How can a binder grip a surface where oily side chains lie among charged groups and exposed backbone? It has to cover the nonpolar patches while giving any polar group it buries a substitute for water. That is the problem posed by this site on a bacterial GIY-YIG domain-containing protein, and the binder here is a nanobody.

The target sequence: MTKNNHFIYILTNKNHTTFYVGRTIDLIQRIYTHRQKLVEGFTKKYNLTKLVYFESGGDFESSLARERKIKKYCRAWKKNLIESINPEWKDLYNLITKT

The starting nanobody: QVQLVESGGGLVQAGDSLRLSCAASGRTSRLYSMAWFRQAPGKEREFVAAINLRSGSTYYADSVRGRFTISKDNAKNTVNLRMNSLKSEDTAIYYCAASTLNLRSMVGESRLYEYWGQGTQVTVSS

A model of the two together, with the target as the first chain:
């Protein structure tokens, strides 16, 4: 199994009013750092720790293009994308970290 | 909660067909995806097939594509796996799994399935 898979993800606050779109090759570790507020910036400032969406992209270039595209979505389109996989708005971190 | 019970496993010969069923009970209205995984002795559990319960879209591992068919029986709240052209390599414990997420391309990620059955043995002799 290759470890070159890229993930695009969306974090939000508890009220689902502010969204952050990111890309990473290590989803669990990256979300952990956001949840522990170990990274300065937007997600720490606005307390965006709830993982509500992710997708596995193929290669680096396609994942970069996908991230850029999703970042440009208006709030309604981001919500539609989230609900397309996570209609109950669950915190997906709890799922991907259980063993 | 949701309970999943598999049935239909058994011993068959290579080339035979077999049909597995997974009956879901409990709070099943929240389920969005159901899948079959299998685990052979000494190997890791692997994805076999999945179905989106809302759209009917189906997904298959490459090793079973064209031989296995996953389907849903709405009247009985069951998901079936029809396995044709069985090979000795298909020998495994087959597990039914379910998720409240629309998994799409992530259907093979076992951690995203919240509910699991106890499994049913399929043995294919040559």
């Amino acid at each position: 199994m290759t470890k070159n898979n890229h993930f695009i993800y969306i974090l939000t606050n508890k009220n689902h009013t502010t969204f952050y779109v990111g890309r990473t090759i290590d989803l669990i570790q990256r979300i952990y750092t956001h949840r522990q507020k170990l990274v300065e910036g937007f997600t720490k400032k606005y307390n965006l720790t709830k993982l509500v969406y992710f997708e596995s992209g193929g290669d680096f270039e396609s994942s970069l293009a996908r991230e850029r595209k999703i970042k440009k979505y208006c709030r309604a389109w981001k919500k539609n994308l989230i609900e397309s996989i996570n209609p109950e708005w669950k915190d997906l971190y709890n799922l991907i970290t259980k063993t | 909660q949701v309970q999943l019970v598999e049935s239909g496993g058994g011993l068959v010969q290579a080339g035979d067909s077999l049909r597995l069923s997974c009956a879901a009970s409990g709070r099943t209205s929240r389920l969005y995806s159901m899948a079959w995984f299998r685990q052979a002795p000494g190997k890791e559990r692997e994805f076999v097939a999945a179905i989106n319960l809302r759209s009917g879209s189906t997904y298959y591992a490459d090793s079973v594509r064209g031989r296995f068919t996953i389907s849903k029986d709405n009247a009985k709240n069951t998901v079936n796996l029809r396995m044709n052209s069985l090979k000795s390599e298909d020998t495994a414990i087959y597990y039914c799994a379910a998720s409240t997420l629309n998994l799409r391309s992530m259907v093979g990620e076992s951690r995203l399935y919240e509910y699991w059955g106890q499994g049913t043995q399929v043995t294919v002799s040559s």

Every structure here is modelled, and every verdict on binding is a prediction drawn from those models, not a measurement. Residues are numbered sequentially along each chain, without an antibody numbering scheme. Each mutant carries one swap in the nanobody's CDR1 or CDR3 loop and is compared with the current lead, the best design so far.

What happens on changing Tyr32 to Trp in CDR1, where the tyrosine rests against the target's Pro87? Predicted affinity is higher, and the mutant becomes the current lead. Tryptophan meets the same proline. Aromatic faces pair well with proline rings, and the broader indole probably covers this one more fully.

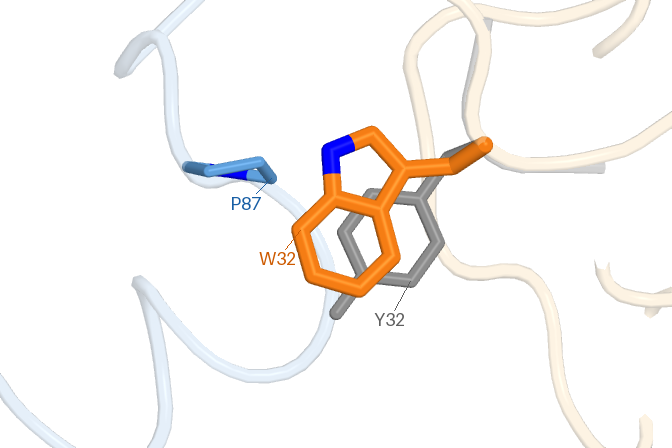
Tyr32 to Trp beside the target's Pro87, with the old side chain gray, the new one orange and the target's residue blue. In every panel, a dashed line is a polar contact in that particular model; a bond that most other predictions lack is treated as absent in the text.

Met106 in CDR3 lies against the target's Phe54, so what does changing Met106 to Tyr do? It gives higher predicted affinity and is carried forward. Tyrosine keeps that contact, reaches the target's Met1 and hydrogen bonds to its Ser56 through both side chain and backbone. Elsewhere, binder Arg111 gains contact with target Lys98, while binder Glu114 leaves target Leu95. A flat ring may cover this patch better than a flexible chain.

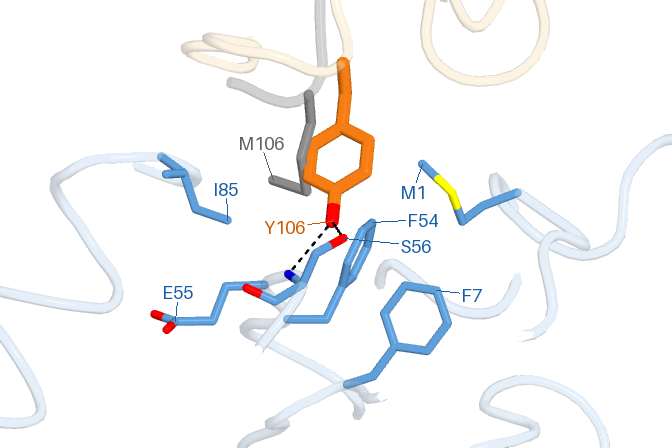
Met106 to Tyr, with target residues including Met1, Phe54 and Ser56.

How does Leu101 to Ile fare, given that this CDR3 leucine nestles against the target's Asn86 and Leu92? Predicted affinity is lower, so leucine stays. Isoleucine keeps both partners and adds the target's Leu95, and binder Leu112 gains target Ile96, but binder Glu114 stops pressing on target Lys90. Branching next to the backbone may fit awkwardly despite the added contacts.

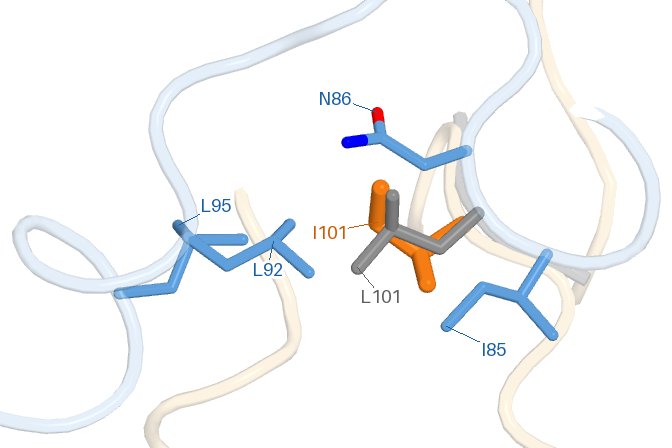
Leu101 to Ile among the target's Ile85, Asn86, Leu92 and Leu95.

What about Leu112 to Val, which shortens a CDR3 side chain touching the target's Leu95? The mutant has much lower predicted affinity and is set aside. It has no reliably modelled position on the target, so its contacts are unknown. Valine may simply be too short to reach the nonpolar surface.

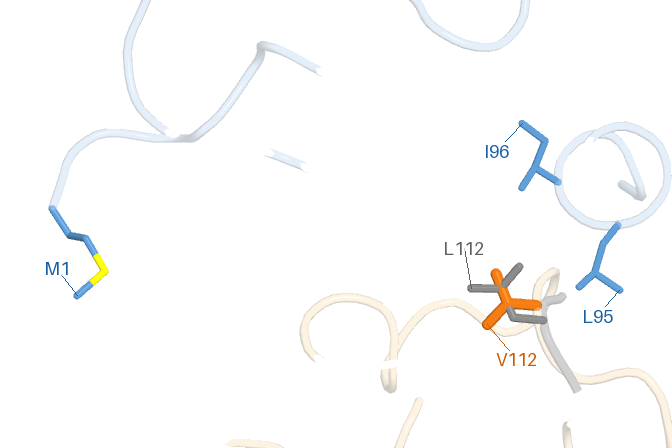
Leu112 to Val near the target's Met1, Leu95 and Ile96.

What follows from Tyr106 to Leu, replacing the ring that meets the target's Met1, Phe54 and Ser56? Predicted affinity is far lower. Leucine only grazes Phe54, the bonds to Ser56 disappear, and binder Arg111 loses target Lys98. Nonpolar character alone seems insufficient without the reach and flat face of a ring.

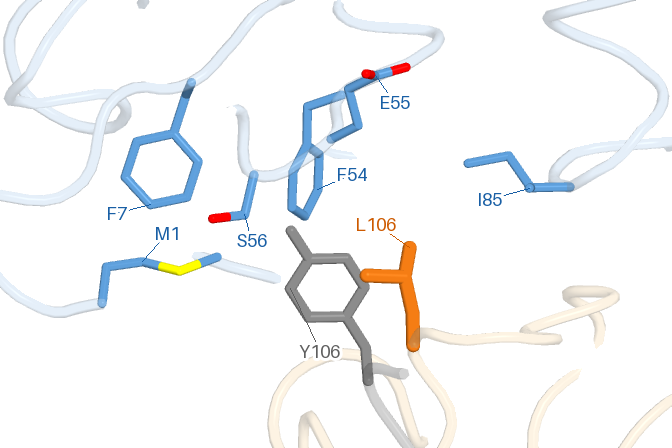
Tyr106 to Leu, with target residues including Met1, Phe54 and Ser56.

Thr100 in CDR3 touches the target's Glu88 and hydrogen bonds to its Lys90, so what comes of Thr100 to Ser? Lower predicted affinity leaves the current lead in place. Serine merely brushes the target's Pro87, Glu88 and Lys90, although binder Glu114 regains target Leu95 and binder Arg30 is no longer near target Lys90. Threonine's methyl group probably both adds contact and orients the hydroxyl.

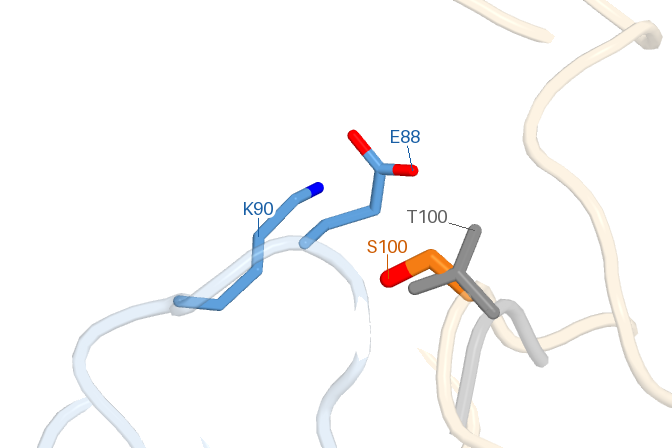
Thr100 to Ser beside the target's Glu88 and Lys90.

How does Tyr106 to Asp turn out, putting a carboxylate where tyrosine covers the target's Met1 and Phe54 and bonds to its Ser56? Predicted affinity is much lower. Aspartate retains a hydrogen bond to Ser56 but none of the nonpolar contact, and binder Arg111 parts from target Lys98. That bond apparently cannot make up for the missing ring.

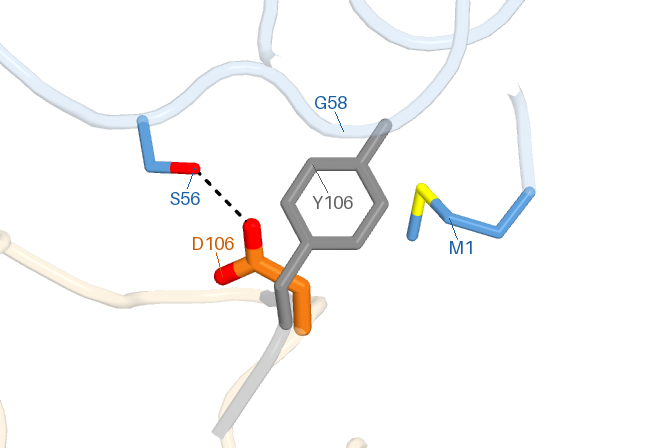
Tyr106 to Asp near the target's Met1, Ser56 and Gly58, with the old binder laid onto the new pose.

In CDR1, Arg30 forms a salt bridge with the target's Glu88 while sitting near its like-charged Lys90, so what does Arg30 to Tyr bring? The result is far lower predicted affinity, and arginine is retained. No dependable arrangement of the complex emerges. Losing the salt bridge plausibly costs more than relieving the repulsion returns.

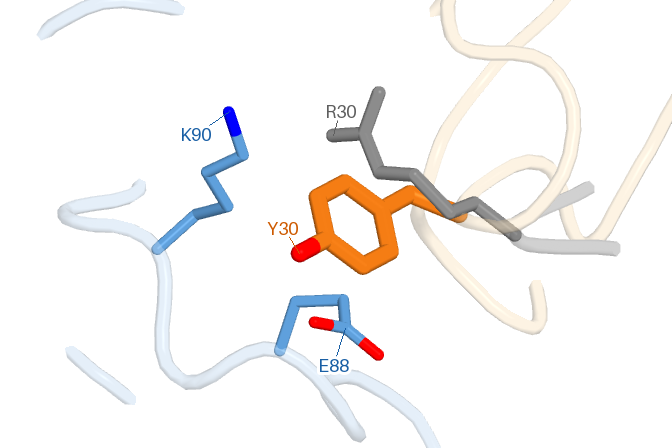
Arg30 to Tyr beside the target's Glu88 and Lys90.

What is the effect of Tyr106 to Gly, removing the side chain that engages the target's Met1, Phe54 and Ser56? Predicted affinity is much lower, and the nanobody cannot be placed with confidence. Glycine presumably leaves the patch uncovered and may also loosen the loop.

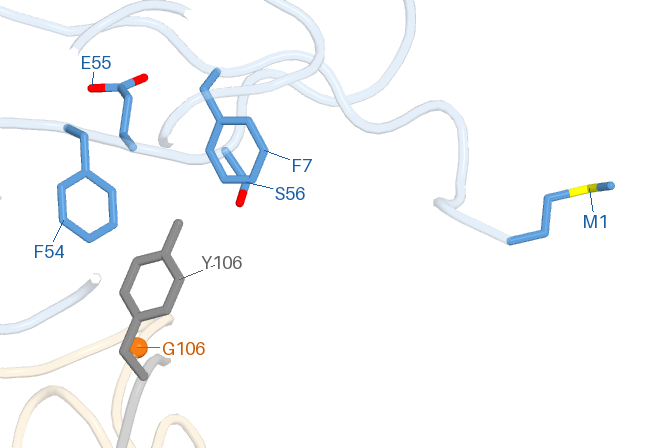
Tyr106 to Gly, with target residues including Met1, Phe54 and Ser56.

With Trp32 resting on the target's Pro87, how does Trp32 to His compare? It comes out lower in predicted affinity, so tryptophan remains. Histidine still contacts the proline, and the partner alone does not explain the difference. Its smaller, more polar ring likely buries less nonpolar surface.

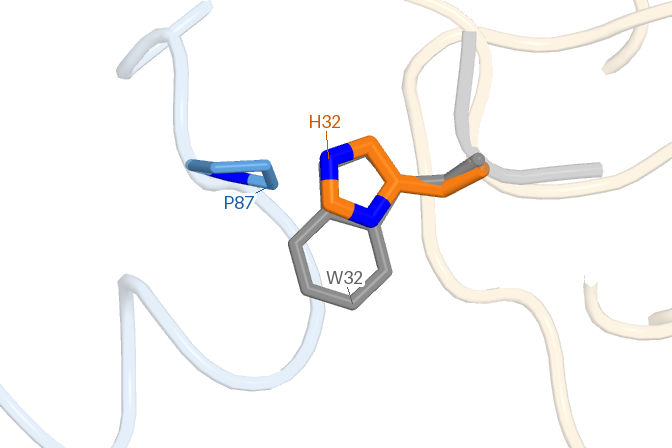
Trp32 to His beside the target's Pro87.

Arg104 in CDR3 hydrogen bonds to the target's Ser84 and leans on its Ile85, so what happens with Arg104 to Tyr? Predicted affinity is far lower, and the model offers no trustworthy contacts to inspect. Arginine combines a flexible hydrocarbon stem with a polar tip, and a rigid ring may be unable to serve both neighbours.

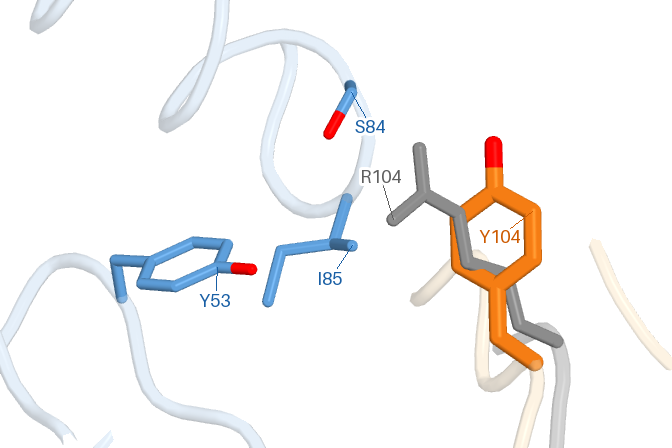
Arg104 to Tyr near the target's Tyr53, Ser84 and Ile85.

What does Leu101 to Val do where leucine meets the target's Asn86 and Leu92? This mutant's predicted affinity is much lower, and its placement is uncertain. Valine branches next to the backbone, as isoleucine does, but is smaller. Together the two swaps suggest that both leucine's shape and its bulk matter.

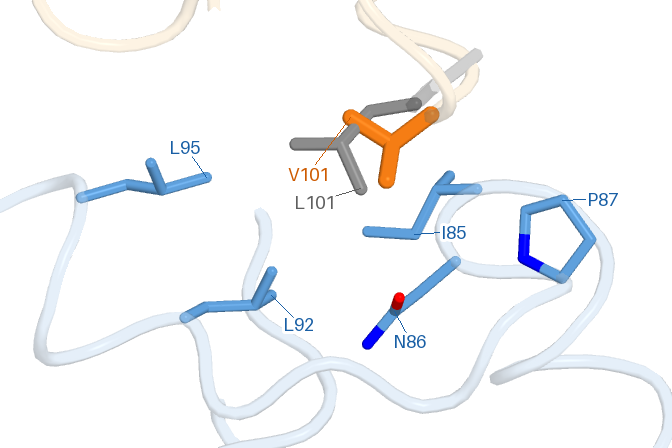
Leu101 to Val, with the mutant laid onto the earlier design's pose near target residues including Asn86, Leu92 and Leu95.

Arg111 in CDR3 lies along the target's Leu95, Ile96 and Lys98 and hydrogen bonds to the Ile96 backbone, so how does Arg111 to Ile fare? Predicted affinity is far lower, with no well-defined complex. Isoleucine is shorter and has no side-chain hydrogen bond donor, either of which could account for the loss.

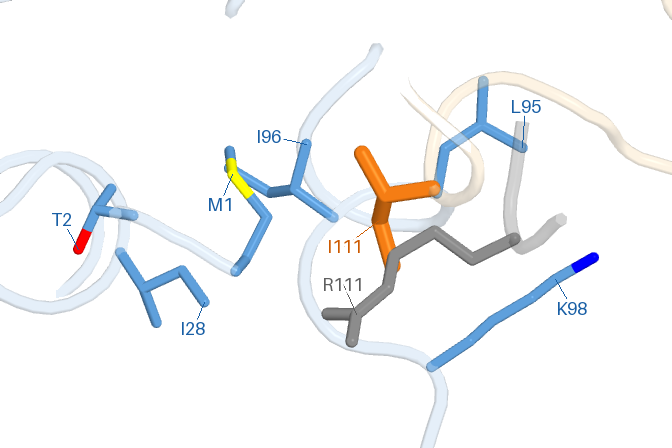
Arg111 to Ile, with target residues including Leu95, Ile96 and Lys98.

And Arg111 to Tyr, which offers a ring and hydroxyl to the target's Leu95, Ile96 and Lys98 in place of arginine? Again predicted affinity is much lower, and arginine stays. The modelled complex is too uncertain to interpret, but bulk and a polar tip seem not to replace a flexible, positively charged chain.

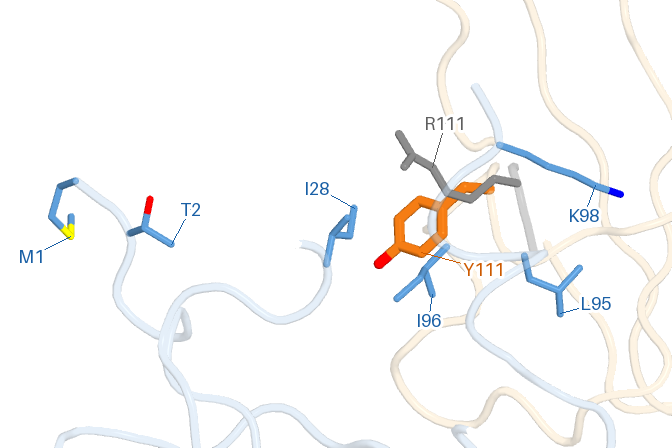
Arg111 to Tyr, with target residues including Leu95, Ile96 and Lys98.

What comes of Arg104 to Leu, putting a purely nonpolar group where arginine meets the target's Ser84 and Ile85? Predicted affinity is lower, and the current lead stands. Leucine loses the bond to Ser84 and only skims Ile85, though binder Glu109 gains a hydrogen bond to the backbone of target Met1. As with tyrosine, arginine's reach and polar tip appear hard to reproduce.

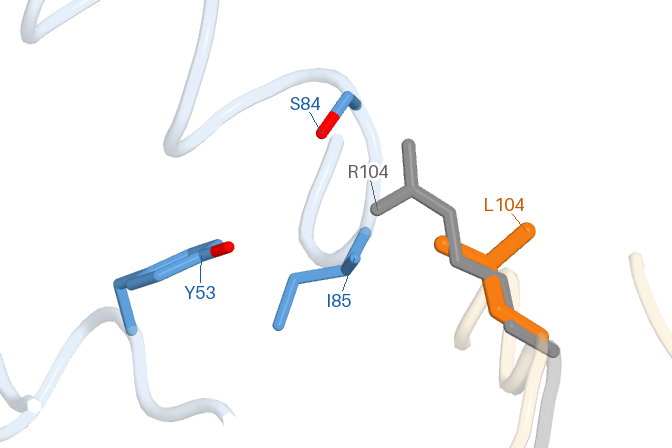
Arg104 to Leu near the target's Tyr53, Ser84 and Ile85.

Ser110 in CDR3 has no consistent partner on the target, so what does Ser110 to Tyr change? Predicted affinity is higher, making this mutant the current lead. Tyrosine lightly brushes the target's Lys98 and Thr99. Binder Glu114 picks up target Leu95, while binder Arg111 loses its bond to the backbone of target Ile96. These contacts do not clearly explain the gain, which may reflect a shift in the loop.

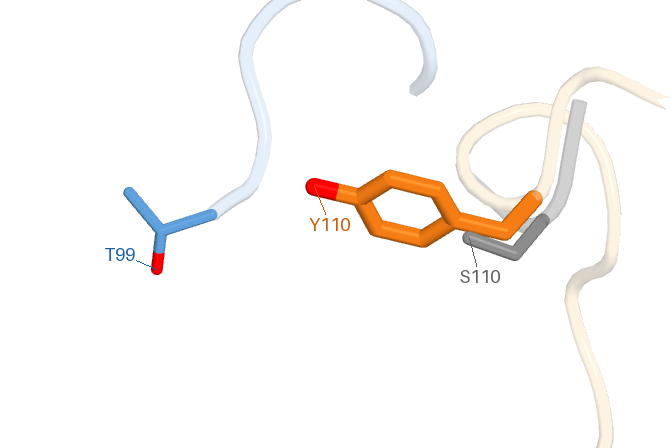
Ser110 to Tyr beside the target's Thr99.

What happens with Tyr106 to Phe, removing the hydroxyl from a residue that now sits on the target's Phe54 and hydrogen bonds to its Ser56? The swap yields higher predicted affinity and joins the current lead. The hydrogen bonds go, but the ring fits against the target's Met1, Phe7, Phe54, Glu55 and Ser56. A hydroxyl must give up water to bond at an interface, and without it the ring may settle more snugly.

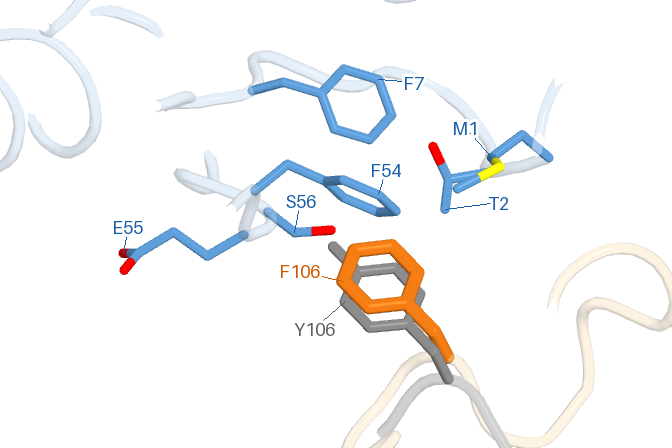
Tyr106 to Phe, with target residues including Met1, Phe7, Phe54, Glu55 and Ser56.

Arg111 now touches the target's Ile96 and Lys98, bonding to the latter through both its own backbone and its side chain, so how does Arg111 to Met do? Predicted affinity is lower, and the swap is dropped. Methionine preserves both contacts and the bond from its own backbone, but cannot replace the side-chain bond to the Lys98 backbone. Binder Glu114 also stops pressing on target Lys90. A flexible chain seems to do only part of arginine's job.

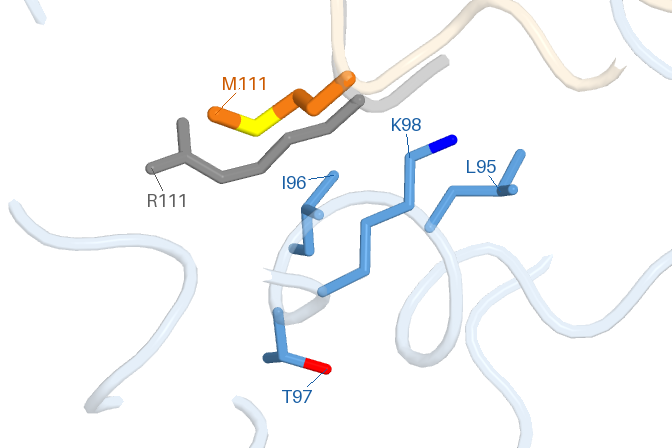
Arg111 to Met along the target's Leu95, Ile96, Thr97 and Lys98.

What about Phe106 to Thr, where the ring spans the target's Met1, Phe7, Phe54, Glu55 and Ser56? Predicted affinity is far lower, so phenylalanine stays. Threonine keeps only Phe54. Binder Arg111 regains its bond to the backbone of target Ile96, but binder Thr100 loses target Glu88 and binder Arg104 its bond to target Ser84. A small side chain probably leaves the patch underfilled and unsettles the loop.

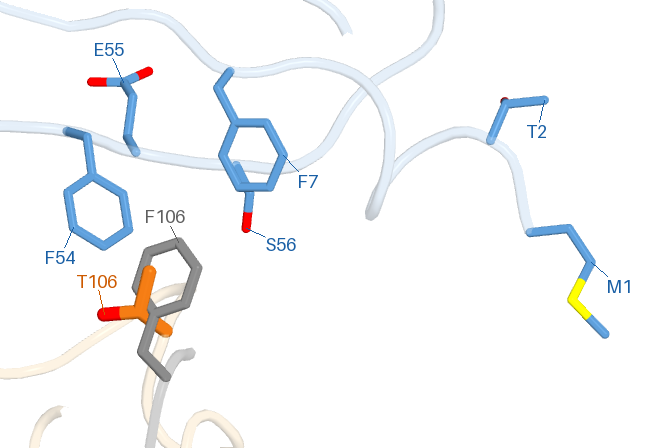
Phe106 to Thr, with target residues including Met1, Phe7, Phe54, Glu55 and Ser56.

Which design comes out best overall? It combines Tyr32 to Trp, Ser110 to Tyr and, by way of tyrosine, Met106 to Phe. Its predicted affinity is far higher than the starting nanobody's, and its interface is modelled with confidence.

Its sequence: QVQLVESGGGLVQAGDSLRLSCAASGRTSRLWSMAWFRQAPGKEREFVAAINLRSGSTYYADSVRGRFTISKDNAKNTVNLRMNSLKSEDTAIYYCAASTLNLRSFVGEYRLYEYWGQGTQVTVSS

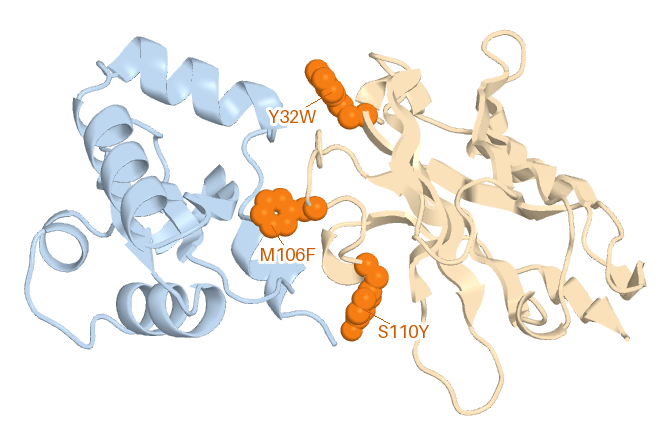
The whole final complex, with the target pale blue, the binder pale orange and the side chains that differ from the start as orange spheres.

What, then, does this target want from a binder? The predictions favor an interface carried mainly by CDR3, with an aromatic ring at binder position 106 on the patch around the target's Phe54. Phenylalanine does best there, ahead of tyrosine. They also favor tryptophan at 32 over the target's Pro87, leucine at 101 against its Asn86 and Leu92, and leucine at 112 against its Phe54 and Leu95. Tyrosine at 110 helps for less obvious reasons.

Around these contacts, the predictions favor polar side chains that reach specific partners: Arg30 for the target's Glu88, Thr100 for its Lys90, Arg104 for its Ser84 and Arg111 for its backbone at Lys98. In the final model, binder Asn102 also bonds to the target's backbone at Ser84 and Ile85, and binder Glu114 forms a salt bridge with target Lys90, though no swap tests either.

The changes to avoid, by these predictions, are non-aromatic residues at 106, histidine at 32, valine or isoleucine at 101, valine at 112, serine at 100, and nonpolar or aromatic replacements for the contacting arginines. Neither an extra contact nor an extra hydrogen bond guarantees higher predicted affinity, and the shape of each side chain appears to matter as much as its chemical class.